# Reshaping a nanobody against a DUF2442 protein

A glutamate on one of the target's helices, next to a phenylalanine, sat in the grip of the starting nanobody's CDR2 loop. The target was a DUF2442 domain-containing protein from the PVC group of bacteria. Every structure and outcome here was computed rather than measured, so the effects are plausible but unverified.

Target sequence: MNYDVVTVEHVDGLRLKLSFADGASGEVDFKPFIDKGGVFSVLLDVEQFKLYSIDPDWNTITWNDGELDIAPETLYFEATGAWPNKEQILNVAETPPEYGSSSSK

Starting nanobody: QVQLVESGGGLVQAGGSLRLSCAASGISISGYSMGWYRQAPGKERELVAGITPLNGNTYYADSVKGRFTISRDNAKNTVYLQMNSLKPEDTAVYYCAALPLLRRGDDYWGQGTQVTVSS

Folding the sequences together gives this model.
Amino acid sequence: MNYDVVTVEHVDGLRLKLSFADGASGEVDFKPFIDKGGVFSVLLDVEQFKLYSIDPDWNTITWNDGELDIAPETLYFEATGAWPNKEQILNVAETPPEYGSSSSK
Amino acid sequence: QVQLVESGGGLVQAGGSLRLSCAASGISISGYSMGWYRQAPGKERELVAGITPLNGNTYYADSVKGRFTISRDNAKNTVYLQMNSLKPEDTAVYYCAALPLLRRGDDYWGQGTQVTVSS
């Protein structure tokens, strides 16, 4: 996908610099999210925050053995300011869902 | 329990303005990309405007750029859509949506609010 994460670099604090499969790049400050507490409060410690990895199946940032991973579309939008265009993904298929079909998650 | 409750819809003449509100409970909108979608009868639902949780980046569909403004108030847990210079083609049900920053989180949708623009 064009919004797959390719590289991740720690900048400072709770900020990462990301590059994506389409060649775009940008920085994201995770502090506003992590400040909300709960299971994420461990990441307020920068040494824990720096233990990120790129999930090979989802091509997005993950912490805590995959328990905390970021939606790749939202990450791309955050970093670049460009919407990844879910409609463009749907346009590749060009076939609308079968009428009356149920949504499954 | 998560709820997104839209308000502010109604009947307005072309050229007029409306402000939609989406009050969230059961989630903090600071962890979600918030969006406004609309669906006219017989048409597919379309993304109208969106705003990111961290950097506050905004997106607008071409058909509404310069006329609509999305904003968020994290303290009130509420997202707004200011709609100016309304046209009959803006007539639709408008839905608030919350798309999680976390990959495994759930999407949430409001029940919608009707906007009708008369000529």
């Amino acid at each position: 996908m064009n919004y797959d994460v390719v590289t991740v670099e720690h900048v400072d604090g709770l900020r990462l610099k990301l590059s994506f499969a389409d060649g775009a790049s940008g920085e994201v400050d995770f502090k506003p999210f992590i400040d909300k507490g709960g299971v994420f409060s461990v990441l307020l410690d920068v040494e824990q925050f720096k233990l990120y990895s790129i999930d090979p199946d989802w091509n997005t940032i993950t912490w805590n053995d995959g328990e905390l991973d970021i939606a790749p579309e939202t990450l791309y939008f955050e970093a670049t300011g460009a919407w990844p265009n879910k409609e463009q993904i749907l346009n590749v298929a060009e076939t609308p869902p079968e009428y009356g079909s149920s949504s499954s998650k | 329990q998560v709820q997104l409750v839209e308000s502010g819809g109604g009947l307005v003449q072309a050229g007029g303005s409306l402000r939609l509100s989406c009050a969230a409970s059961g989630i903090s909108i600071s962890g979600y990309s918030m969006g406004w979608y609309r669906q006219a009868p017989g048409k597919e639902r379309e993304l109208v405007a969106g705003i990111t949780p961290l950097n506050g980046n905004t997106y607008y569909a071409d058909s509404v750029k310069g006329r609509f403004t999305i904003s968020r108030d994290n303290a009130k847990n509420t997202v707004y859509l200011q709609m100016n210079s309304l046209k009959p083609e803006d007539t639709a049900v408008y839905y608030c949506a919350a798309l999680p920053l976390l990959r495994r989180g759930d999407d949430y949708w409001g029940q919608g609010t009707q906007v009708t623009v008369s000529s």

Numbering is sequential along each chain, with no antibody scheme applied. The glutamate was the target's E78. Nearby, CDR3 lay against the target's F33 and F40 and reached along the strand carrying D69. Each round made one or more swaps in the template, meaning the best design up to that point.

## Round 1: S30->A

Against the target, the S30->A variant was predicted to perform on par with the template. This CDR1 serine had hydrogen-bonded to the target's K36, which alanine only grazed. Losing the hydroxyl apparently cost little, as often happens with bonds to a flexible lysine. The template was unchanged.

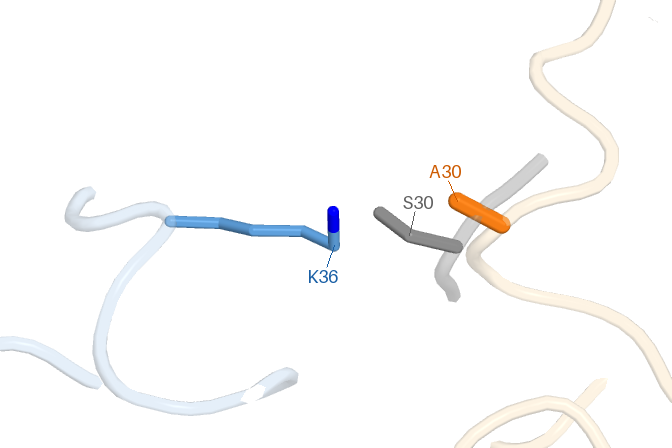
S30->A beside the target's K36, with the old side chain gray, the new one orange and target residues blue. Dashes in these pictures mark polar contacts in a single prediction; the description keeps to bonds found in a majority of the models.

## Round 2: N55->Y

Following N55->Y, the target was expected to be bound less well than by the template. The CDR2 asparagine had hydrogen-bonded to the target's E78, and the variant could not be docked reliably. A rigid ring may be too bulky for a spot that suited a small amide. The swap was dropped.

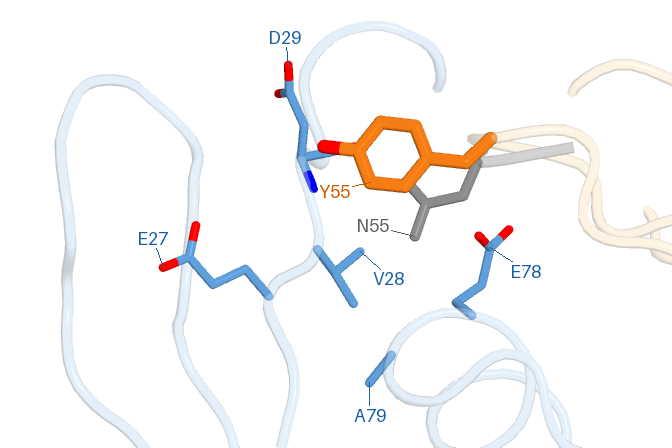
N55->Y laid onto the earlier design's pose, near the target's V28, D29 and E78.

## Round 3: T52->I

The binder with T52->I was a weaker predicted hit than the template. In CDR2, threonine had rested against the target's F77 and E78 and hydrogen-bonded to the glutamate. Isoleucine gave no trustworthy placement, perhaps because it is larger and has no hydroxyl to offer the carboxylate. Threonine stayed.

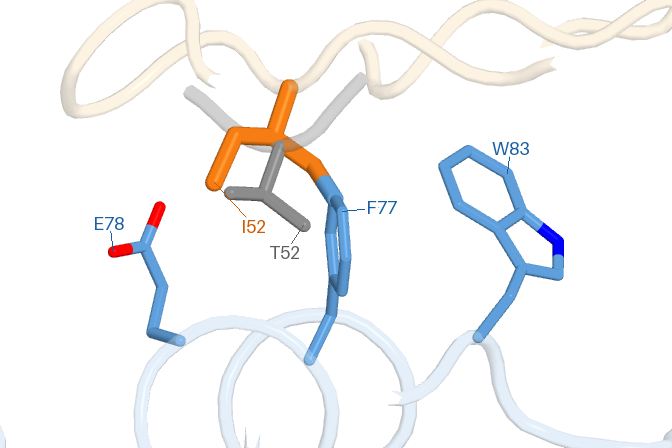
T52->I with the target's F77, E78 and W83.

## Round 4: L54->Y + T58->S + Y59->F + R104->Q

With the template as baseline, L54->Y + T58->S + Y59->F + R104->Q lowered predicted affinity. In CDR2, L54 had nestled among the target's F30, P32, F33 and E78, Y59 had lain on its F77 and W83, and T58 had hardly made contact. R104 in CDR3 had bonded to the backbone of the target's G66.

The variant's binding mode was uncertain. Tyrosine may have crowded the leucine's niche, but no swap could be singled out, and all were discarded.

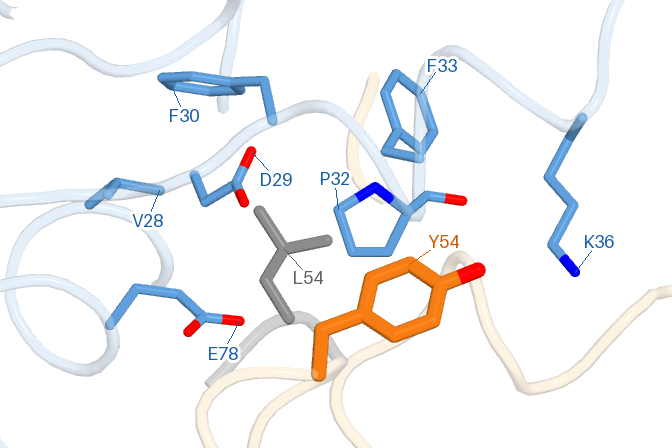
L54->Y laid onto the earlier design's pose, among the target's F30, P32, F33 and E78.

## Round 5: G31->F + N55->Q + N57->I + L101->M

The G31->F + N55->Q + N57->I + L101->M variant outperformed the template in the model. In CDR1, where glycine had offered almost nothing, phenylalanine leaned on the target's K36. In CDR2, glutamine kept the bonding to the target's E78 and also reached V28 and the backbone of D29. Isoleucine traded the binder's N57 hydrogen bonds to the target's F77 and E78 backbone for packing on E78.

In CDR3, methionine kept leucine's contacts and added the target's F40. More buried surface and a longer amide could both have helped, though the credit could not be divided. This became the template.

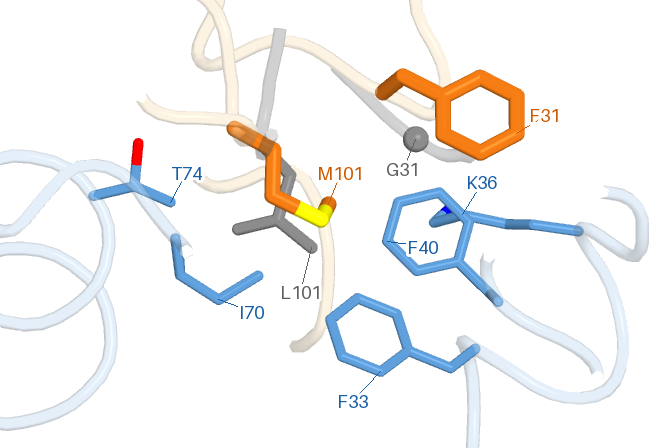
L101->M and G31->F against the target's F33, K36, F40, I70 and T74.

## Round 6: G35->I

After G35->I, the target was predicted to be bound better than by the template. The glycine, at the end of CDR1, had only brushed the target's W83, and isoleucine did little more with its I89.

The larger changes lay elsewhere. The binder's R45 and D107 met the target's E94 and V92, while its Y37 lost a hydrogen bond to W83. Isoleucine may have stiffened the nanobody's strand or resettled the target's C-terminal region, but its own contacts did not explain the gain. It was carried forward.

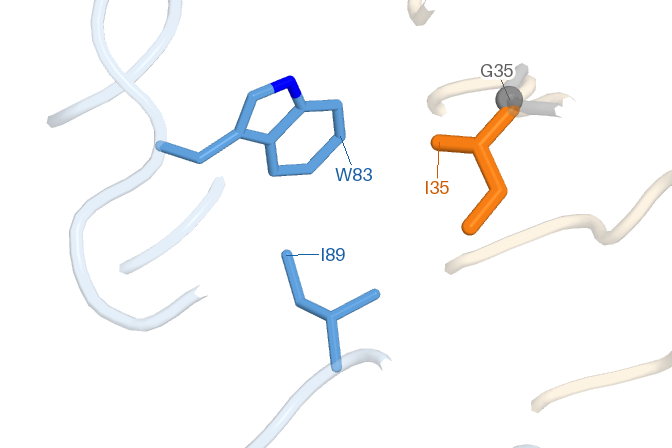
G35->I near the target's W83 and I89.

## Round 7: M101->L

M101->L, restoring the original CDR3 residue, made a stronger predicted hit than the template. Methionine had by now been lying against the target's F33, K36, F40 and I70. Leucine gave up F40 but kept the rest, along with the main-chain hydrogen bond to A71. The binder's S33 and Y37 also settled onto the target's F77 and I89.

A less flexible side chain may pay less to be held in this patch, which suggests that round 5 owed its gain to the other swaps. This variant became the template.

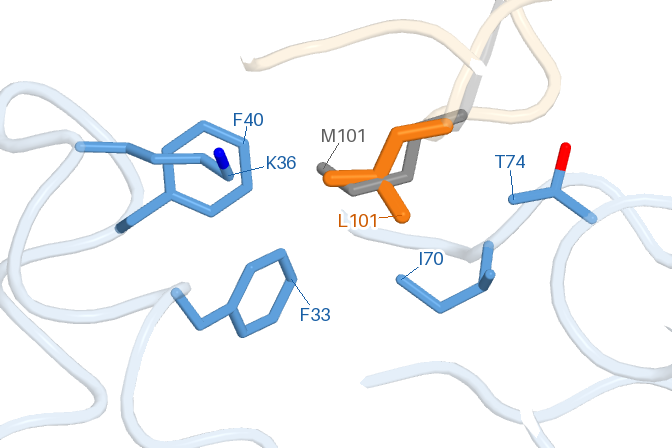
M101->L among the target's F33, K36, F40 and I70.

## Round 8: T52->S

Relative to the template, T52->S kept predicted affinity at baseline. Like threonine, serine touched the target's F77 and E78 and hydrogen-bonded to the glutamate. Read alongside round 3, this suggested that a small side chain with a hydroxyl mattered here and that the methyl group was optional. The template kept threonine.

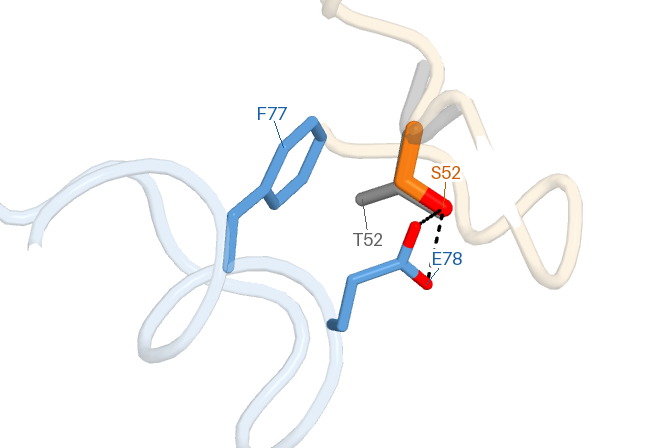
T52->S beside the target's F77 and E78.

## Round 9: I51->F

The I51->F variant was computed to perform worse than the template. Both side chains at this CDR2 position merely skimmed the target's F77, although the binder's R104 lost its bond to the target's G66. Position 51 usually faces a nanobody's core, so the ring may have disturbed the loop's support. It was not kept.

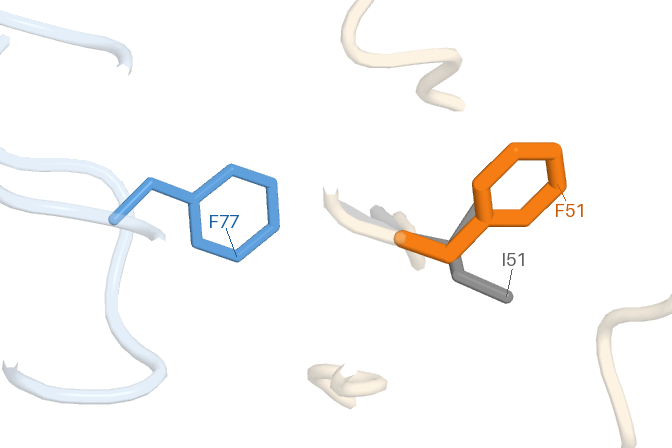
I51->F near the target's F77.

## Round 10: L102->R

Following L102->R, modelled binding fell far below the template's. This CDR3 leucine had sat against the target's F40 and L68. Arginine kept F40 and bonded to the backbone of E67, but lost L68, and contacts with the target's K36, F77 and I89 went elsewhere in the interface. A charged group was probably a poor trade on so greasy a surface. Leucine remained.

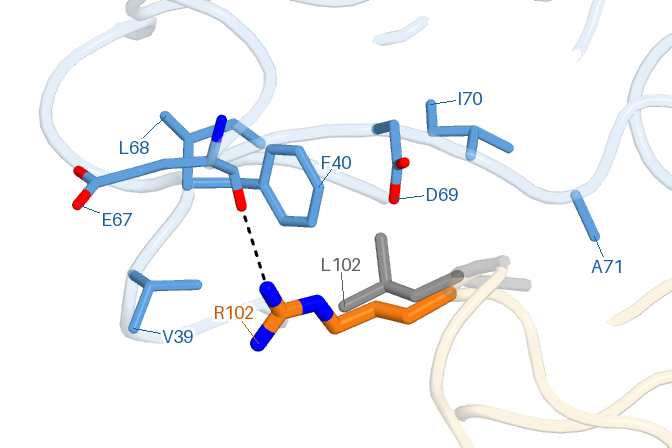
L102->R with the target's F40, E67 and L68.

## Round 11: F31->Y

The binder with F31->Y was a far weaker predicted hit than the template. Tyrosine kept this CDR1 ring's contacts with the target's K36 and F40 and added F33, while the binder's L101 lost touch with K36. The hydroxyl may have been buried without a partner, but the contacts alone did not account for so large a drop. The swap was rejected.

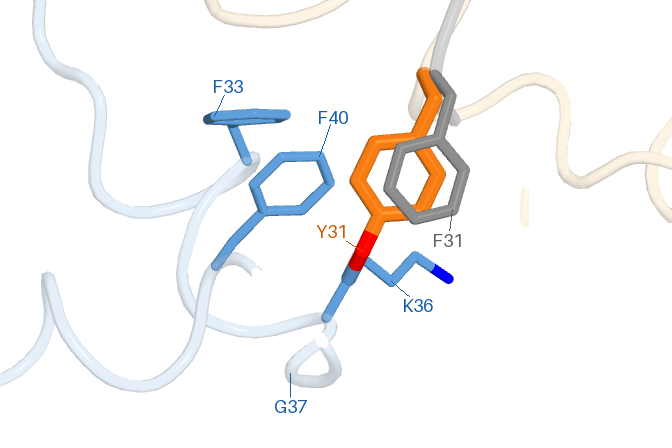
F31->Y against the target's F33, K36 and F40.

## Round 12: G50->A

Taking the template as baseline, G50->A reduced predicted affinity. Glycine, at the start of CDR2, had scarcely reached the target's F77, whereas alanine pressed on both F77 and W83. Meanwhile the binder's S33 came off F77 and its Y37 came off the target's I89. Glycine may have been leaving room that the target's rings needed, and it was retained.

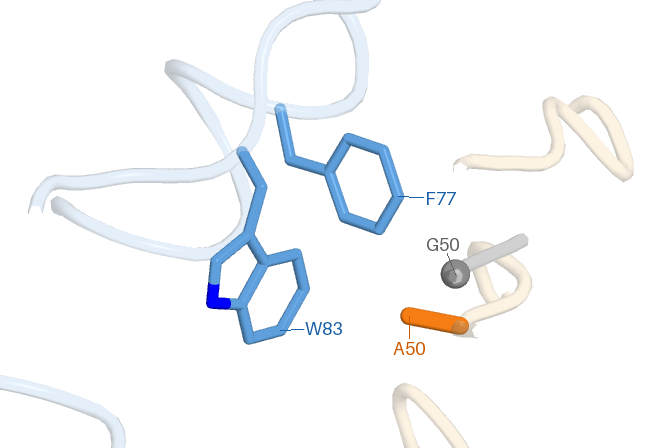
G50->A facing the target's F77 and W83.

## Round 13: S30->N + P100->H + L101->F + L102->F

The S30->N + P100->H + L101->F + L102->F variant fared far worse than the template in the prediction. In CDR1, asparagine touched the target's K36 without the serine's main-chain bond. In CDR3, histidine lost the proline's backbone bond to the target's T74. The ring at 101 exchanged the target's K36 for T74, and the ring at 102 kept F40 but lost L68.

Enlarging adjacent residues while removing a proline could well have distorted the loop, though the blame could not be apportioned. None was kept.

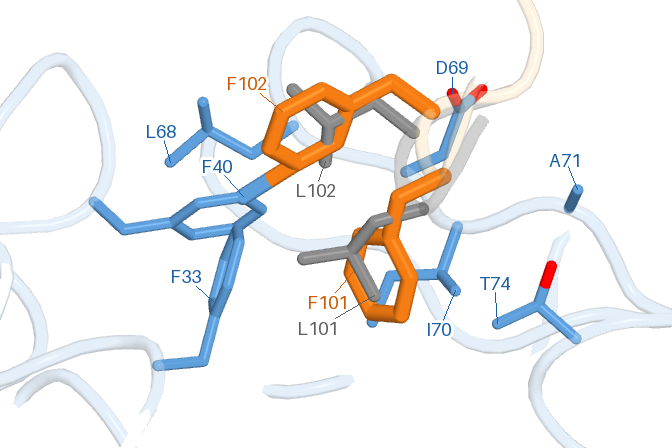
L101->F and L102->F near the target's F33, F40, L68, I70 and T74.

## Round 14: L101->W

With L101->W, the target was expected to be bound much less well than by the template. Tryptophan kept leucine's contacts with the target's F33, I70 and A71, lost K36, and spread onto F30, F40 and T74. Yet the binder's S30, S33 and Y37 all lost interactions. The indole probably overfilled the patch and shifted the nanobody, so the template kept leucine.

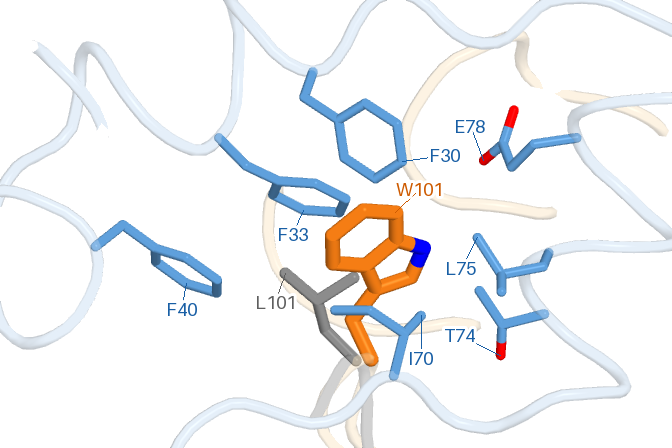
L101->W among the target's F30, F33, F40, I70 and T74.

## Round 15: S30->E + I35->L + L102->F + R103->S

The binder carrying S30->E + I35->L + L102->F + R103->S was a much weaker predicted hit than the template. In CDR1, glutamate hardly reached the target's K36 despite the opposite charges, and leucine at 35 lay on its W83 where isoleucine had by now been resting on I89. In CDR3, phenylalanine gained the target's F33 and I70 but again lost L68.

Serine kept the main-chain bond to the target's D69 but forfeited arginine's salt bridge to it and the packing on W58. That loss was a plausible contributor, though it was not isolated. The set was dropped.

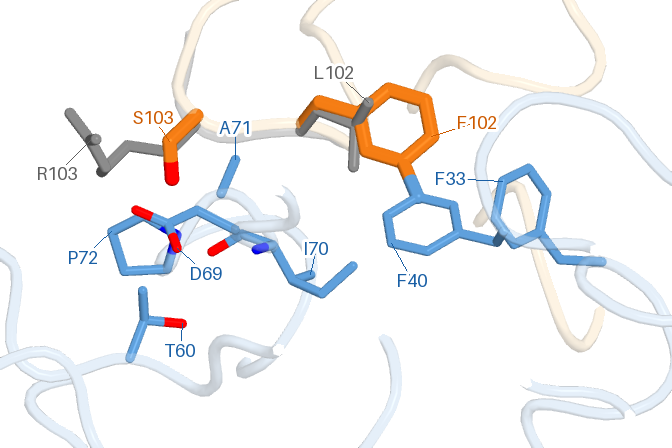
R103->S and L102->F with the target's F33, F40, D69 and I70.

## Round 16: F31->L + S33->K + P100->I + Y108->H

Compared with the template, F31->L + S33->K + P100->I + Y108->H sharply lowered predicted affinity. In CDR1, F31 had covered the target's K36 and F40, and S33 had touched its F77. In CDR3, P100 had bonded to the target's T74 and Y108 had rested on its S104. No dependable complex emerged. Lysine may not have fitted the serine's space, but any of the swaps could have contributed, and none went forward.

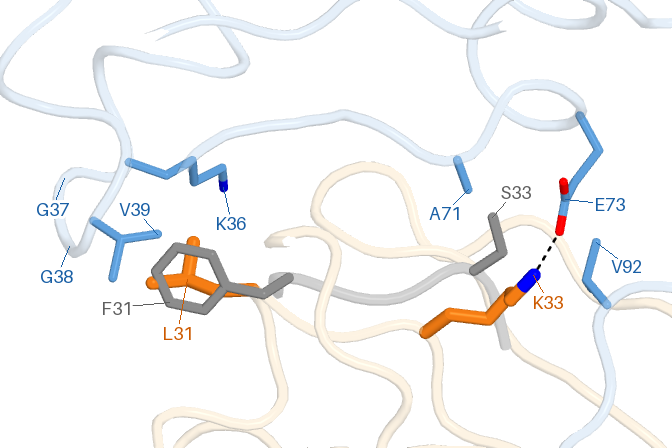
F31->L and S33->K, shown with the target's K36, A71 and E73.

## Round 17: R103->K

Against the target, the R103->K variant was predicted to perform worse than the template. Lysine preserved this CDR3 position's packing on the target's W58 and D69 and its main-chain bond to D69, but the salt bridge disappeared. Charge alone seemed insufficient, perhaps because arginine's broad guanidinium meets the carboxylate more readily. Arginine stayed.

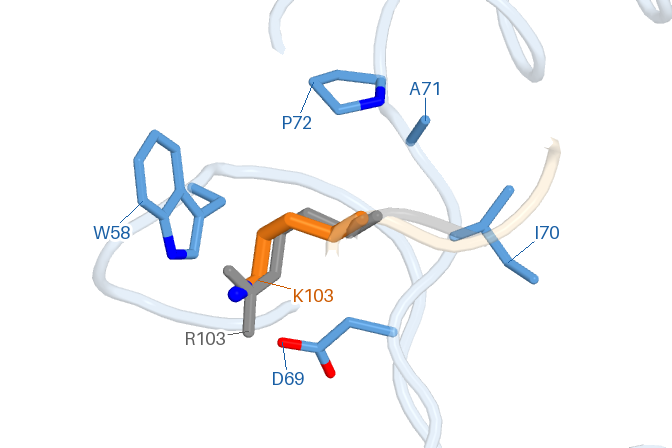
R103->K beside the target's W58 and D69.

## The final design and what the target wants

The best design was the template from round 7, carrying G31->F + G35->I + N55->Q + N57->I. It was predicted to bind far better than the start, with moderate confidence in the modelled interface.

Final nanobody: QVQLVESGGGLVQAGGSLRLSCAASGISISFYSMIWYRQAPGKERELVAGITPLQGITYYADSVKGRFTISRDNAKNTVYLQMNSLKPEDTAVYYCAALPLLRRGDDYWGQGTQVTVSS

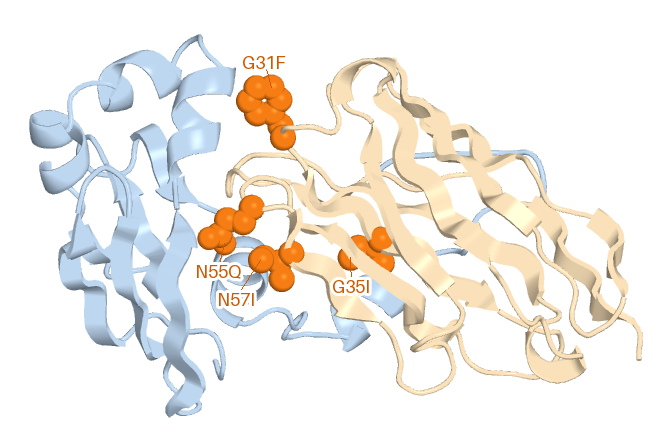
The final complex, with the target pale blue, the binder pale orange and the side chains that differ from the start as orange spheres.

Around the target's E78, the predictions favored a small hydroxyl-bearing residue at binder position 52 and an amide at 55, with L54 tucked against the target's F30 and F33. On the hydrophobic patch formed by the target's F33, F40, L68 and I70, they favored leucines at binder positions 101 and 102, with phenylalanine at 31 alongside. Binder position 103 did best with arginine, paired with the target's D69 and lying on W58.

Near the target's F77, W83 and I89, the predictions favored glycine at binder position 50 and isoleucine at 35. The binder's F31, Q55 and I57 arrived together, so their separate shares of the gain remained unknown.

In the binder, the predictions argued against larger rings at 51, 55 and 101, a hydroxyl on the ring at 31, isoleucine at 52, arginine at 102 and lysine at 103. Extra local contact often came with a poorer result, and the favored designs were those whose side chains fitted the space while leaving the rest of the interface well seated.